Substitutions in a nanobody against DNA N-6-adenine-methyltransferase

The target is DNA N-6-adenine-methyltransferase (Dam) from a marine sediment metagenome, possibly a single domain of it.

Target sequence: MNTEWETPDYIFEPLQKEFDLDLDVCASHENAKLPNYFTKEDDGLVQHWGSHRVWCNPPYGRGLIEPWVRKAYRRPVYTLTVILLPAWTDRRWFHRYVWDGECPQSGIRVRLLEGRPRFLENGVPSKNTGTFGSMVVIFGA

Starting nanobody, numbered sequentially along the chain: QVQLQESGGGLVQAGGSLRLSCAASGSLSSNRREGWYRQAPGKQREFVAISSNINIRYAGSVKGRFTISRDNAKNTVYLQMNSLEPEDTAVYYCNVMDGTDKYWGQGTQVTVSA

A model of the two together, with the target as the first chain:
């Protein structure tokens, strides 16, 4: 299964303009959204995100989301991380790292996207996406 | 608007060397990456070498033989290609990503004869 889907521009471009994102931590040489990026070979989870304004579209496979959310959660003071996630509010990682009962945890923002976006595969909307809701989770300032 | 002009391609015997240049006309920000891709007949375009502010990367097939470098005063990126092999024969393309904007050159032919 392909887990390296590309975020549609209509989702990414407004976020880039709003947050001035400068590092794409889950990319390939072909689908990177920003000039500075990490690939699967680099493994963004073992890299320092420093004071970057981070874009993250992690792989959605079994057990693959939580490590990325945890790293964003444990951020250095100056790191901003914007993550595109499925809106799976039943999952433990959501309640552990994002939500606090009735609202997001302190320093975290959640934006629920209307509709079910189709992610890109080789520049074309993928038939294997568009079946789940999405949210944008913002960790930090 | 940025325009990219490749040069330095040509015919060379196996074991030889070539140096490709990619000169950018126009203004580029400090938040950019520059790189080289290639496309052999009947094959998909593949990355060769990429330089960004945080690292430099090479395709496995060229690592140790090719070197990417930059001259900021001339707004030019280079690809030094040593120990060339016939399988390196391809059209080589310069690519620049400046912020979110992507630019491509028209390509330069490299042919390596046995």
């Amino acid at each position: 299964m392909n887990t390296e889907w590309e975020t549609p521009d209509y989702i990414f471009e407004p976020l880039q303009k709003e947050f001035d994102l400068d590092l794409d931590v889950c990319a390939s040489h072909e689908n990177a959204k920003l000039p500075n990026y990490f690939t699967k070979e680099d493994d963004g989870l073992v890299q320092h995100w420093g004071s970057h304004r981070v874009w993250c579209n992690p792989p959605y496979g079994r057990g693959l989301i939580e490590p990325w959310v945890r790293k964003a959660y444990r951020r250095p003071v100056y790191t901003l991380t914007v993550i595109l996630l499925p809106a799976w509010t039943d999952r433990r990682w959501f309640h552990r790292y994002v939500w606090d009962g009735e609202c997001p945890q302190s320093g975290i923002r959640v934006r629920l996207l209307e509709g079910r976006p189709r992610f890109l595969e080789n520049g074309v909307p993928s038939k294997n996406t568009g079946t789940f809701g999405s949210m944008v989770v913002i960790f930090g300032a | 608007q940025v325009q990219l002009q490749e040069s330095g391609g040509g015919l060379v015997q196996a074991g030889g060397s070539l140096r490709l240049s990619c000169a950018a006309s126009g203004s580029l920000s400090s938040n950019r990456r520059e790189g080289w891709y290639r496309q052999a007949p009947g094959k998909q375009r593949e990355f060769v070498a990429i330089s960004s502010n945080i690292n430099i990367r090479y395709a496995g097939s060229v690592k140790g033989r090719f070197t990417i470098s930059r001259d900021n005063a001339k707004n030019t990126v280079y690809l030094q290609m040593n120990s060339l092999e016939p399988e390196d024969t391809a059209v080589y393309y310069c690519n620049v990503m400046d912020g979110t904007d992507k630019y491509w050159g028209q390509g330069t032919q490299v042919t390596v004869s046995a």

All structures and binding changes described here are computed predictions, not measurements.

Step 1. The binder receives histidine in place of Lys102, a CDR3 residue that only grazes the target's Glu30 and Ala32. In silico, this substitution should lower affinity for the target. The variant has no reliable pose. Losing a positive charge near Glu30 may matter, but such faint contacts explain little. The starting design remains the current lead.

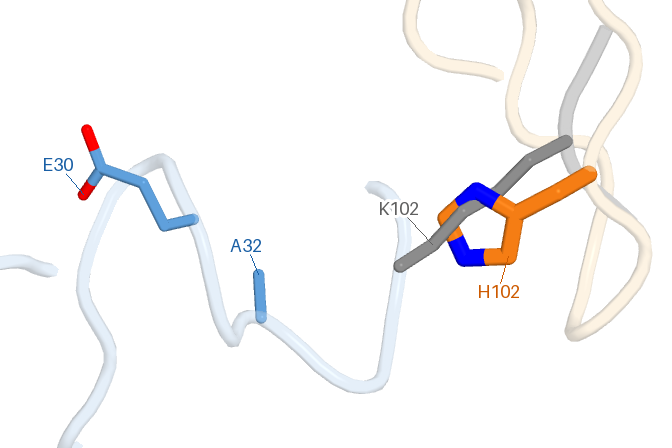
Histidine in place of Lys102 near target Glu30 and Ala32, with the old side chain gray, the new one orange and target residues blue. Each close-up shows one of several predicted models, with close polar atoms joined by dashes; the text goes by what most predictions agree on, which may be fewer bonds.

Step 2. In CDR1, lysine goes in place of Asn31, which rests against the target's Pro35. The predicted effect on binding is unfavorable. No dependable pose emerges, perhaps because a long, charged side chain sits poorly beside the proline ring. Asn31 stays.

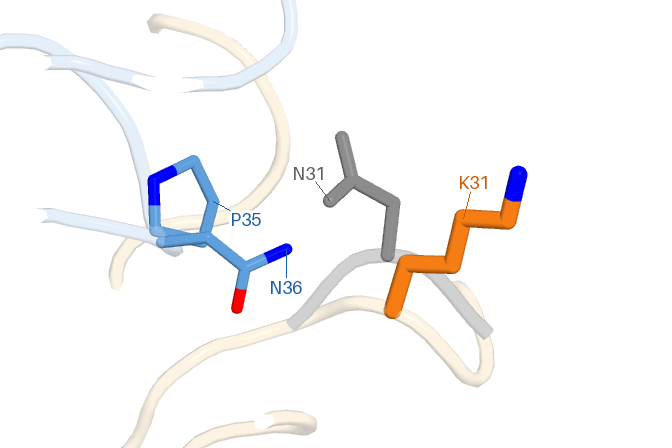
Lysine in place of Asn31, with target Pro35 and Asn36.

Step 3. Two substitutions arrive together: asparagine in place of Ser52 in CDR2 and isoleucine in place of Thr100 in CDR3. Ser52 brushes the target's Pro35 and Asn36, while Thr100 lies against its Gln16. The pair is expected to strengthen the complex. Asn52 hydrogen-bonds to the backbone of Pro35, and Ile100 covers the target's helical residues Phe12, Glu13 and Gln16. The binder's Met97 also trades contact with target Lys33 for Ala32. A longer polar reach and a larger nonpolar surface could both help, though neither is tested alone. This variant becomes the current lead.

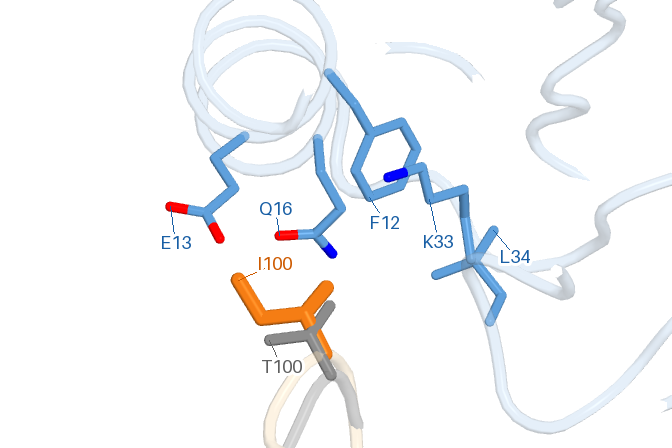
Isoleucine in place of Thr100, with target Phe12, Glu13, Gln16, Lys33 and Leu34.

Step 4. The binder takes leucine in place of Asn31 and glycine in place of Ile54. Asn31 now only skims the target's Pro35 and Asn36, while Ile54, in CDR2, packs against its Asn36 and Phe38. This variant is predicted to bind much less avidly than the current lead. It cannot be placed with confidence. Removing the side chain that meets Phe38 is a plausible cause, but the leucine may contribute too. Neither substitution is kept.

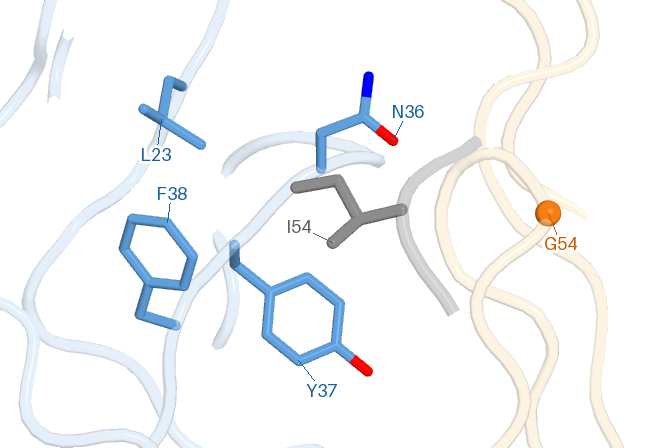
Glycine in place of Ile54, laid onto the earlier design's pose, with target Leu23, Asn36, Tyr37 and Phe38.

Step 5. Proline is tried in place of Ile54, the binder's contact with target Asn36 and Phe38. The change decreases predicted affinity. Pro54 holds no stable contact, and two hydrogen bonds disappear: binder Arg33 to the backbone of target His29, and the backbone of binder Asn53 to target Asn36. The binder's Met97 shifts from target Ala32 back to Lys33. Proline's short, rigid ring probably both misses Phe38 and disturbs the loop. Ile54 stays.

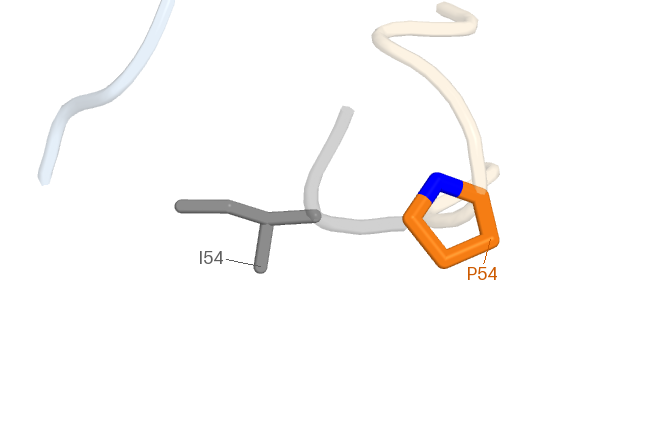
Proline in place of Ile54, with the old binder laid onto the new pose and no target residue close enough to draw.

Step 6. CDR1 receives histidine in place of Arg33, which hydrogen-bonds to the backbone of the target's His29 and leans on its Pro35 and Tyr37. In silico, this should lower affinity sharply. No trustworthy pose is found. Histidine is probably too short to span these residues as arginine does, with its long stem and hydrogen-bonding tip. The current lead stands.

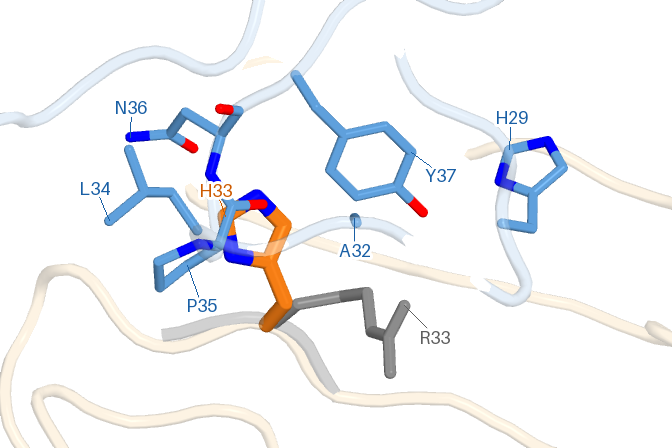
Histidine in place of Arg33, laid onto the earlier design's pose, with target His29, Ala32, Leu34, Pro35, Asn36 and Tyr37.

Step 7. Arginine goes in place of Met97, a CDR3 residue nestled against the target's Ala32, Leu34 and Pro35. The computed verdict on binding is strongly unfavorable. The variant's position on the target is uncertain. These three target side chains are nonpolar, so a bulky charged group would likely shed water without finding a partner. Met97 is retained.

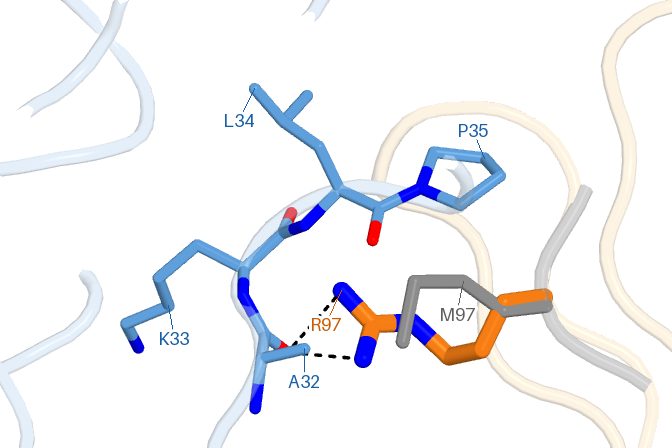
Arginine in place of Met97, with target Ala32, Lys33, Leu34 and Pro35.

Step 8. In CDR2, lysine goes in place of Arg57, which lies against the target's His29 and forms a salt bridge with its Asp42. The substitution is expected to strengthen the complex. Lys57 preserves both interactions, and the binder's Asn31 regains its packing on target Pro35. The slimmer side chain may let the binder settle more closely while keeping the charge pair, although the contacts differ little. This variant becomes the current lead.

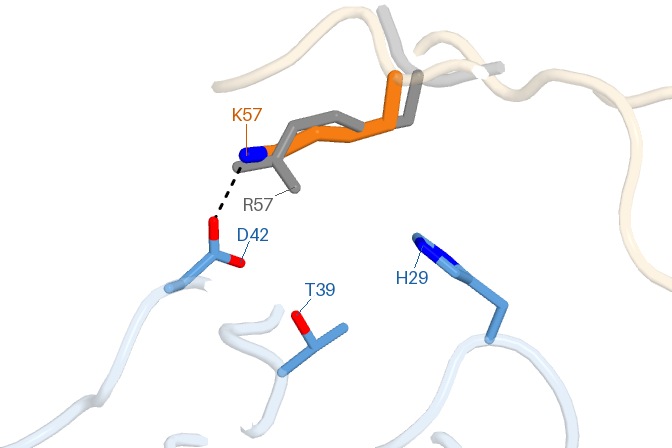
Lysine in place of Arg57, with target His29, Thr39 and Asp42.

Step 9. The binder takes lysine in place of Asn52, which touches the target's Pro35 and hydrogen-bonds to its backbone. This variant is predicted to bind far less avidly than the current lead. It lacks a convincing pose. A compact amide seems suited to this short-range bond, whereas lysine may overshoot it and crowd the site. Asn52 stays.

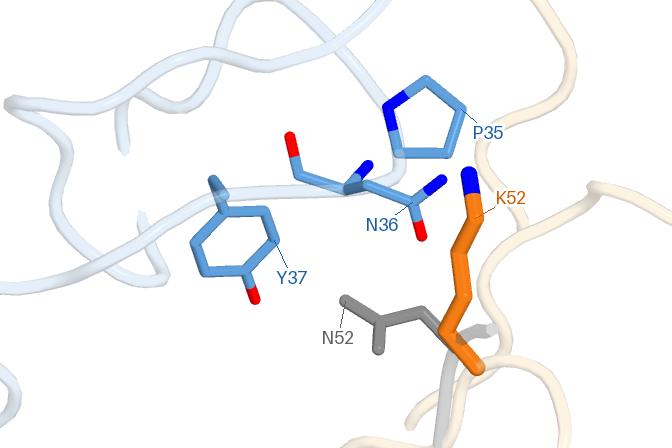
Lysine in place of Asn52, laid onto the earlier design's pose, with target Pro35, Asn36 and Tyr37.

Step 10. Serine is tried in place of Ile54, which sits against the target's Asn36 and Phe38. The change greatly decreases predicted affinity. Ser54 merely grazes Asn36, the binder's Asn31 and Asn52 stop packing on target Pro35, and its Asn53 loses the backbone bond to Asn36. New contacts, from binder Phe47, Ile100 and Lys102 to target Glu30, Phe12 and Glu6 respectively, do not compensate. A small polar residue apparently cannot supply the nonpolar packing that steadies CDR2. Ile54 is kept.

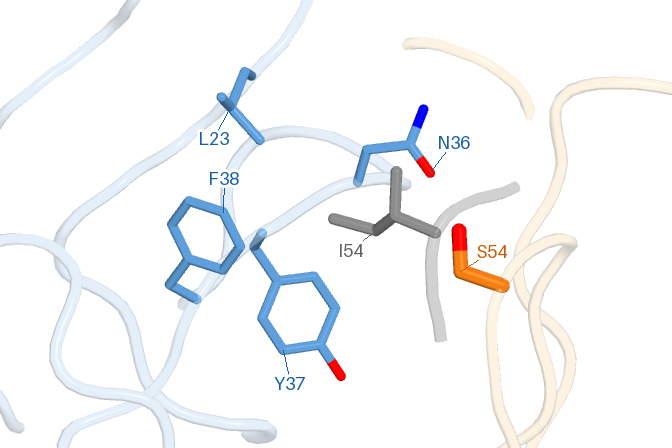
Serine in place of Ile54, with target Leu23, Asn36, Tyr37 and Phe38.

Step 11. CDR3 receives leucine in place of Met97, whose partners on the target are Ala32, Leu34 and Pro35. In silico, this should lower affinity substantially. Leu97 keeps Leu34 and Pro35 but misses Ala32, and the binder's Ile54 comes away from target Phe38. Together with the arginine result, this suggests that the site needs methionine's slender, flexible shape as well as its nonpolar character. Met97 stays.

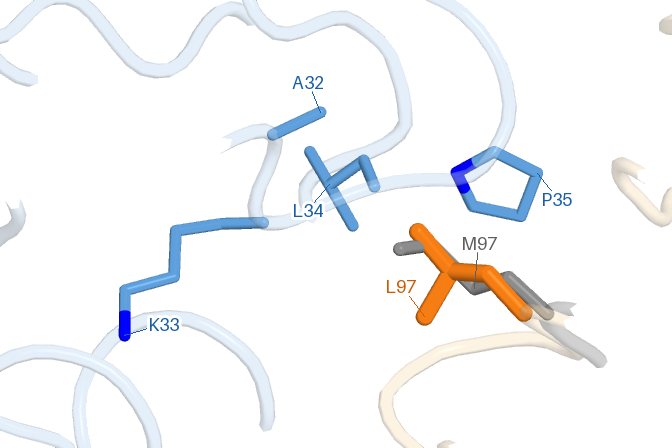
Leucine in place of Met97, with target Ala32, Lys33, Leu34 and Pro35.

Step 12. The binder takes aspartate in place of Asn52 and glutamate in place of Gly99. Asn52 rests on the target's Pro35 and bonds to its backbone, while Gly99, in CDR3, just reaches the same proline. The predicted effect on binding is strongly unfavorable. No reliable pose results. Aspartate cannot donate the hydrogen bond that asparagine offers a backbone carbonyl, and glutamate adds bulk and charge nearby, so either could be responsible. Both are dropped.

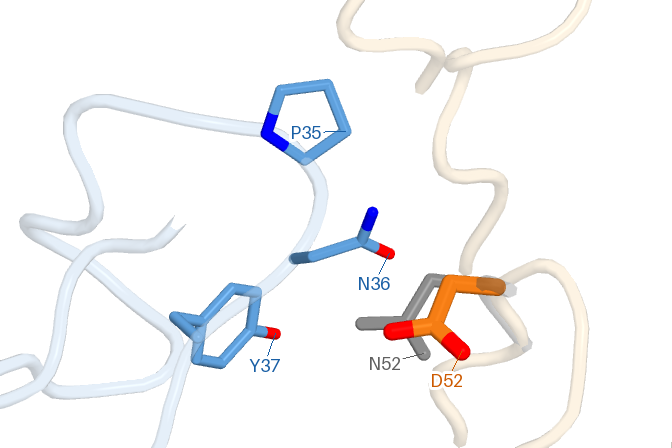
Aspartate in place of Asn52, laid onto the earlier design's pose, with target Pro35, Asn36 and Tyr37.

Step 13. Leucine in place of Arg32 in CDR1 comes with lysine in place of Ile50 in CDR2. Arg32 has only a glancing contact with the target's Pro35, and Ile50 packs against its His29. The pair is expected to weaken the complex greatly. The binding pose is unresolved. Burying a charge against His29 may be costly, but that effect cannot be separated from the loss of Arg32. The current lead is unchanged.

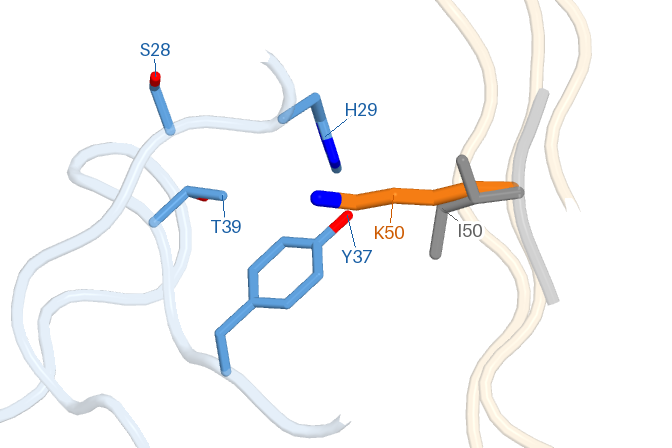
Lysine in place of Ile50, laid onto the earlier design's pose, with target Ser28, His29, Tyr37 and Thr39.

Step 14. Tryptophan goes in place of Ile100, which in the current lead contacts the target's Glu13 and Gln16. This variant is predicted to bind less avidly. Trp100 touches both residues plus target Phe12, and the binder's Lys102 gains a salt bridge with target Glu6. The contacts therefore do not explain the decline, though the large ring may fit the helix awkwardly. Ile100 stays.

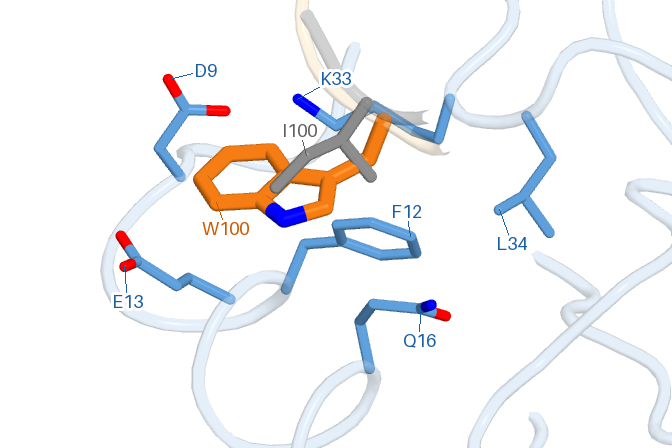
Tryptophan in place of Ile100, with target Asp9, Phe12, Glu13, Gln16, Lys33 and Leu34.

Step 15. CDR2 receives valine in place of Ile50 and glutamate in place of Asn53. Ile50 lies against the target's His29, and Asn53 bonds through its backbone to the target's Asn36. Together, the changes leave predicted affinity about the same. Val50 only brushes target His29 and Tyr37, while Glu53 keeps the backbone bond and adds packing and a side-chain hydrogen bond to Asn36. A loss and a gain may cancel, or both may be minor. The pair is not carried forward.

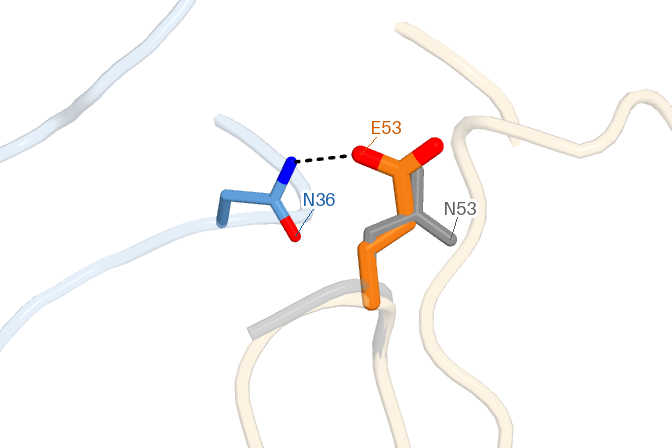
Glutamate in place of Asn53, with target Asn36.

Step 16. Tyrosine is tried in place of Ile54, which meets the target's Asn36 and Phe38. In silico, this should lower affinity. Tyr54 keeps Asn36 but not Phe38, and the binder's Asn31 leaves target Pro35, although its Ile100 picks up target Phe12. Since both smaller and larger residues fare worse here, isoleucine's branched shape probably matters more than bulk. Ile54 stays.

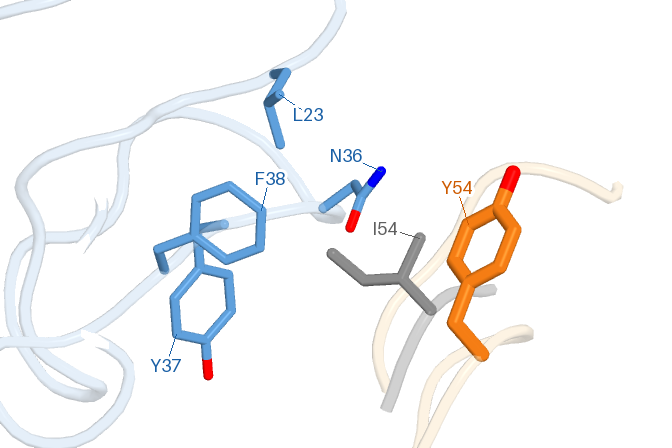
Tyrosine in place of Ile54, with target Leu23, Asn36, Tyr37 and Phe38.

Step 17. In CDR2, glycine goes in place of Asn55, which makes only faint contact with the target's Tyr37 and Asp42. The computed effect on binding is favorable. Gly55 has no lasting contact of its own, but neighboring Ile54 now also packs against target Tyr37. Glycine's backbone freedom may let the loop turn so that the isoleucine seats more fully. This variant becomes the current lead.

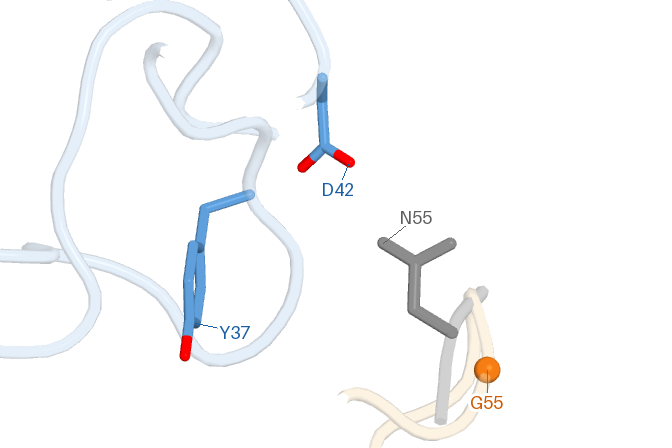
Glycine in place of Asn55, with target Tyr37 and Asp42.

The best design overall carries asparagine in place of Ser52, glycine in place of Asn55, lysine in place of Arg57 and isoleucine in place of Thr100. It is predicted to bind far better than the starting nanobody, with a confidently modelled interface.

Final sequence: QVQLQESGGGLVQAGGSLRLSCAASGSLSSNRREGWYRQAPGKQREFVAISNNIGIKYAGSVKGRFTISRDNAKNTVYLQMNSLEPEDTAVYYCNVMDGIDKYWGQGTQVTVSA

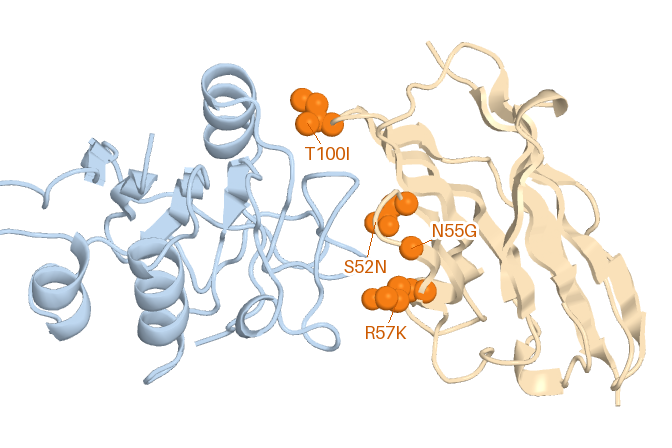
The whole final complex, with the target pale blue, the binder pale orange and side chains that differ from the start as orange spheres.

The predictions favor a binder that grips the target's loop residues from His29 to Asp42 and reaches onto the helix bearing Phe12, Glu13 and Gln16. The nonpolar contacts call for particular shapes: flexible Met97 against target Ala32, Leu34 and Pro35, branched Ile54 against target Asn36, Tyr37 and Phe38, and medium-sized Ile100 on the helix.

Around target His29, the modelled binder uses Arg33 and its own framework Tyr37 for hydrogen bonds to the backbone, with Phe47 and Ile50 providing packing. Lys57 is preferred to arginine as the partner for target Asp42. Compact, neutral amides suit binder positions 31 and 52, which bond to target Asn36 and the Pro35 backbone respectively. Position 53 contacts Asn36 through its backbone and appears more tolerant, while glycine is favored at 55.

The predictions argue against lysine at binder positions 31 and 52, histidine at 33 and 102, arginine or leucine at 97, proline, serine or tyrosine at 54, and tryptophan at 100. On this target, they reward a close fit at the central loop more than extra bulk or added contacts at the edges.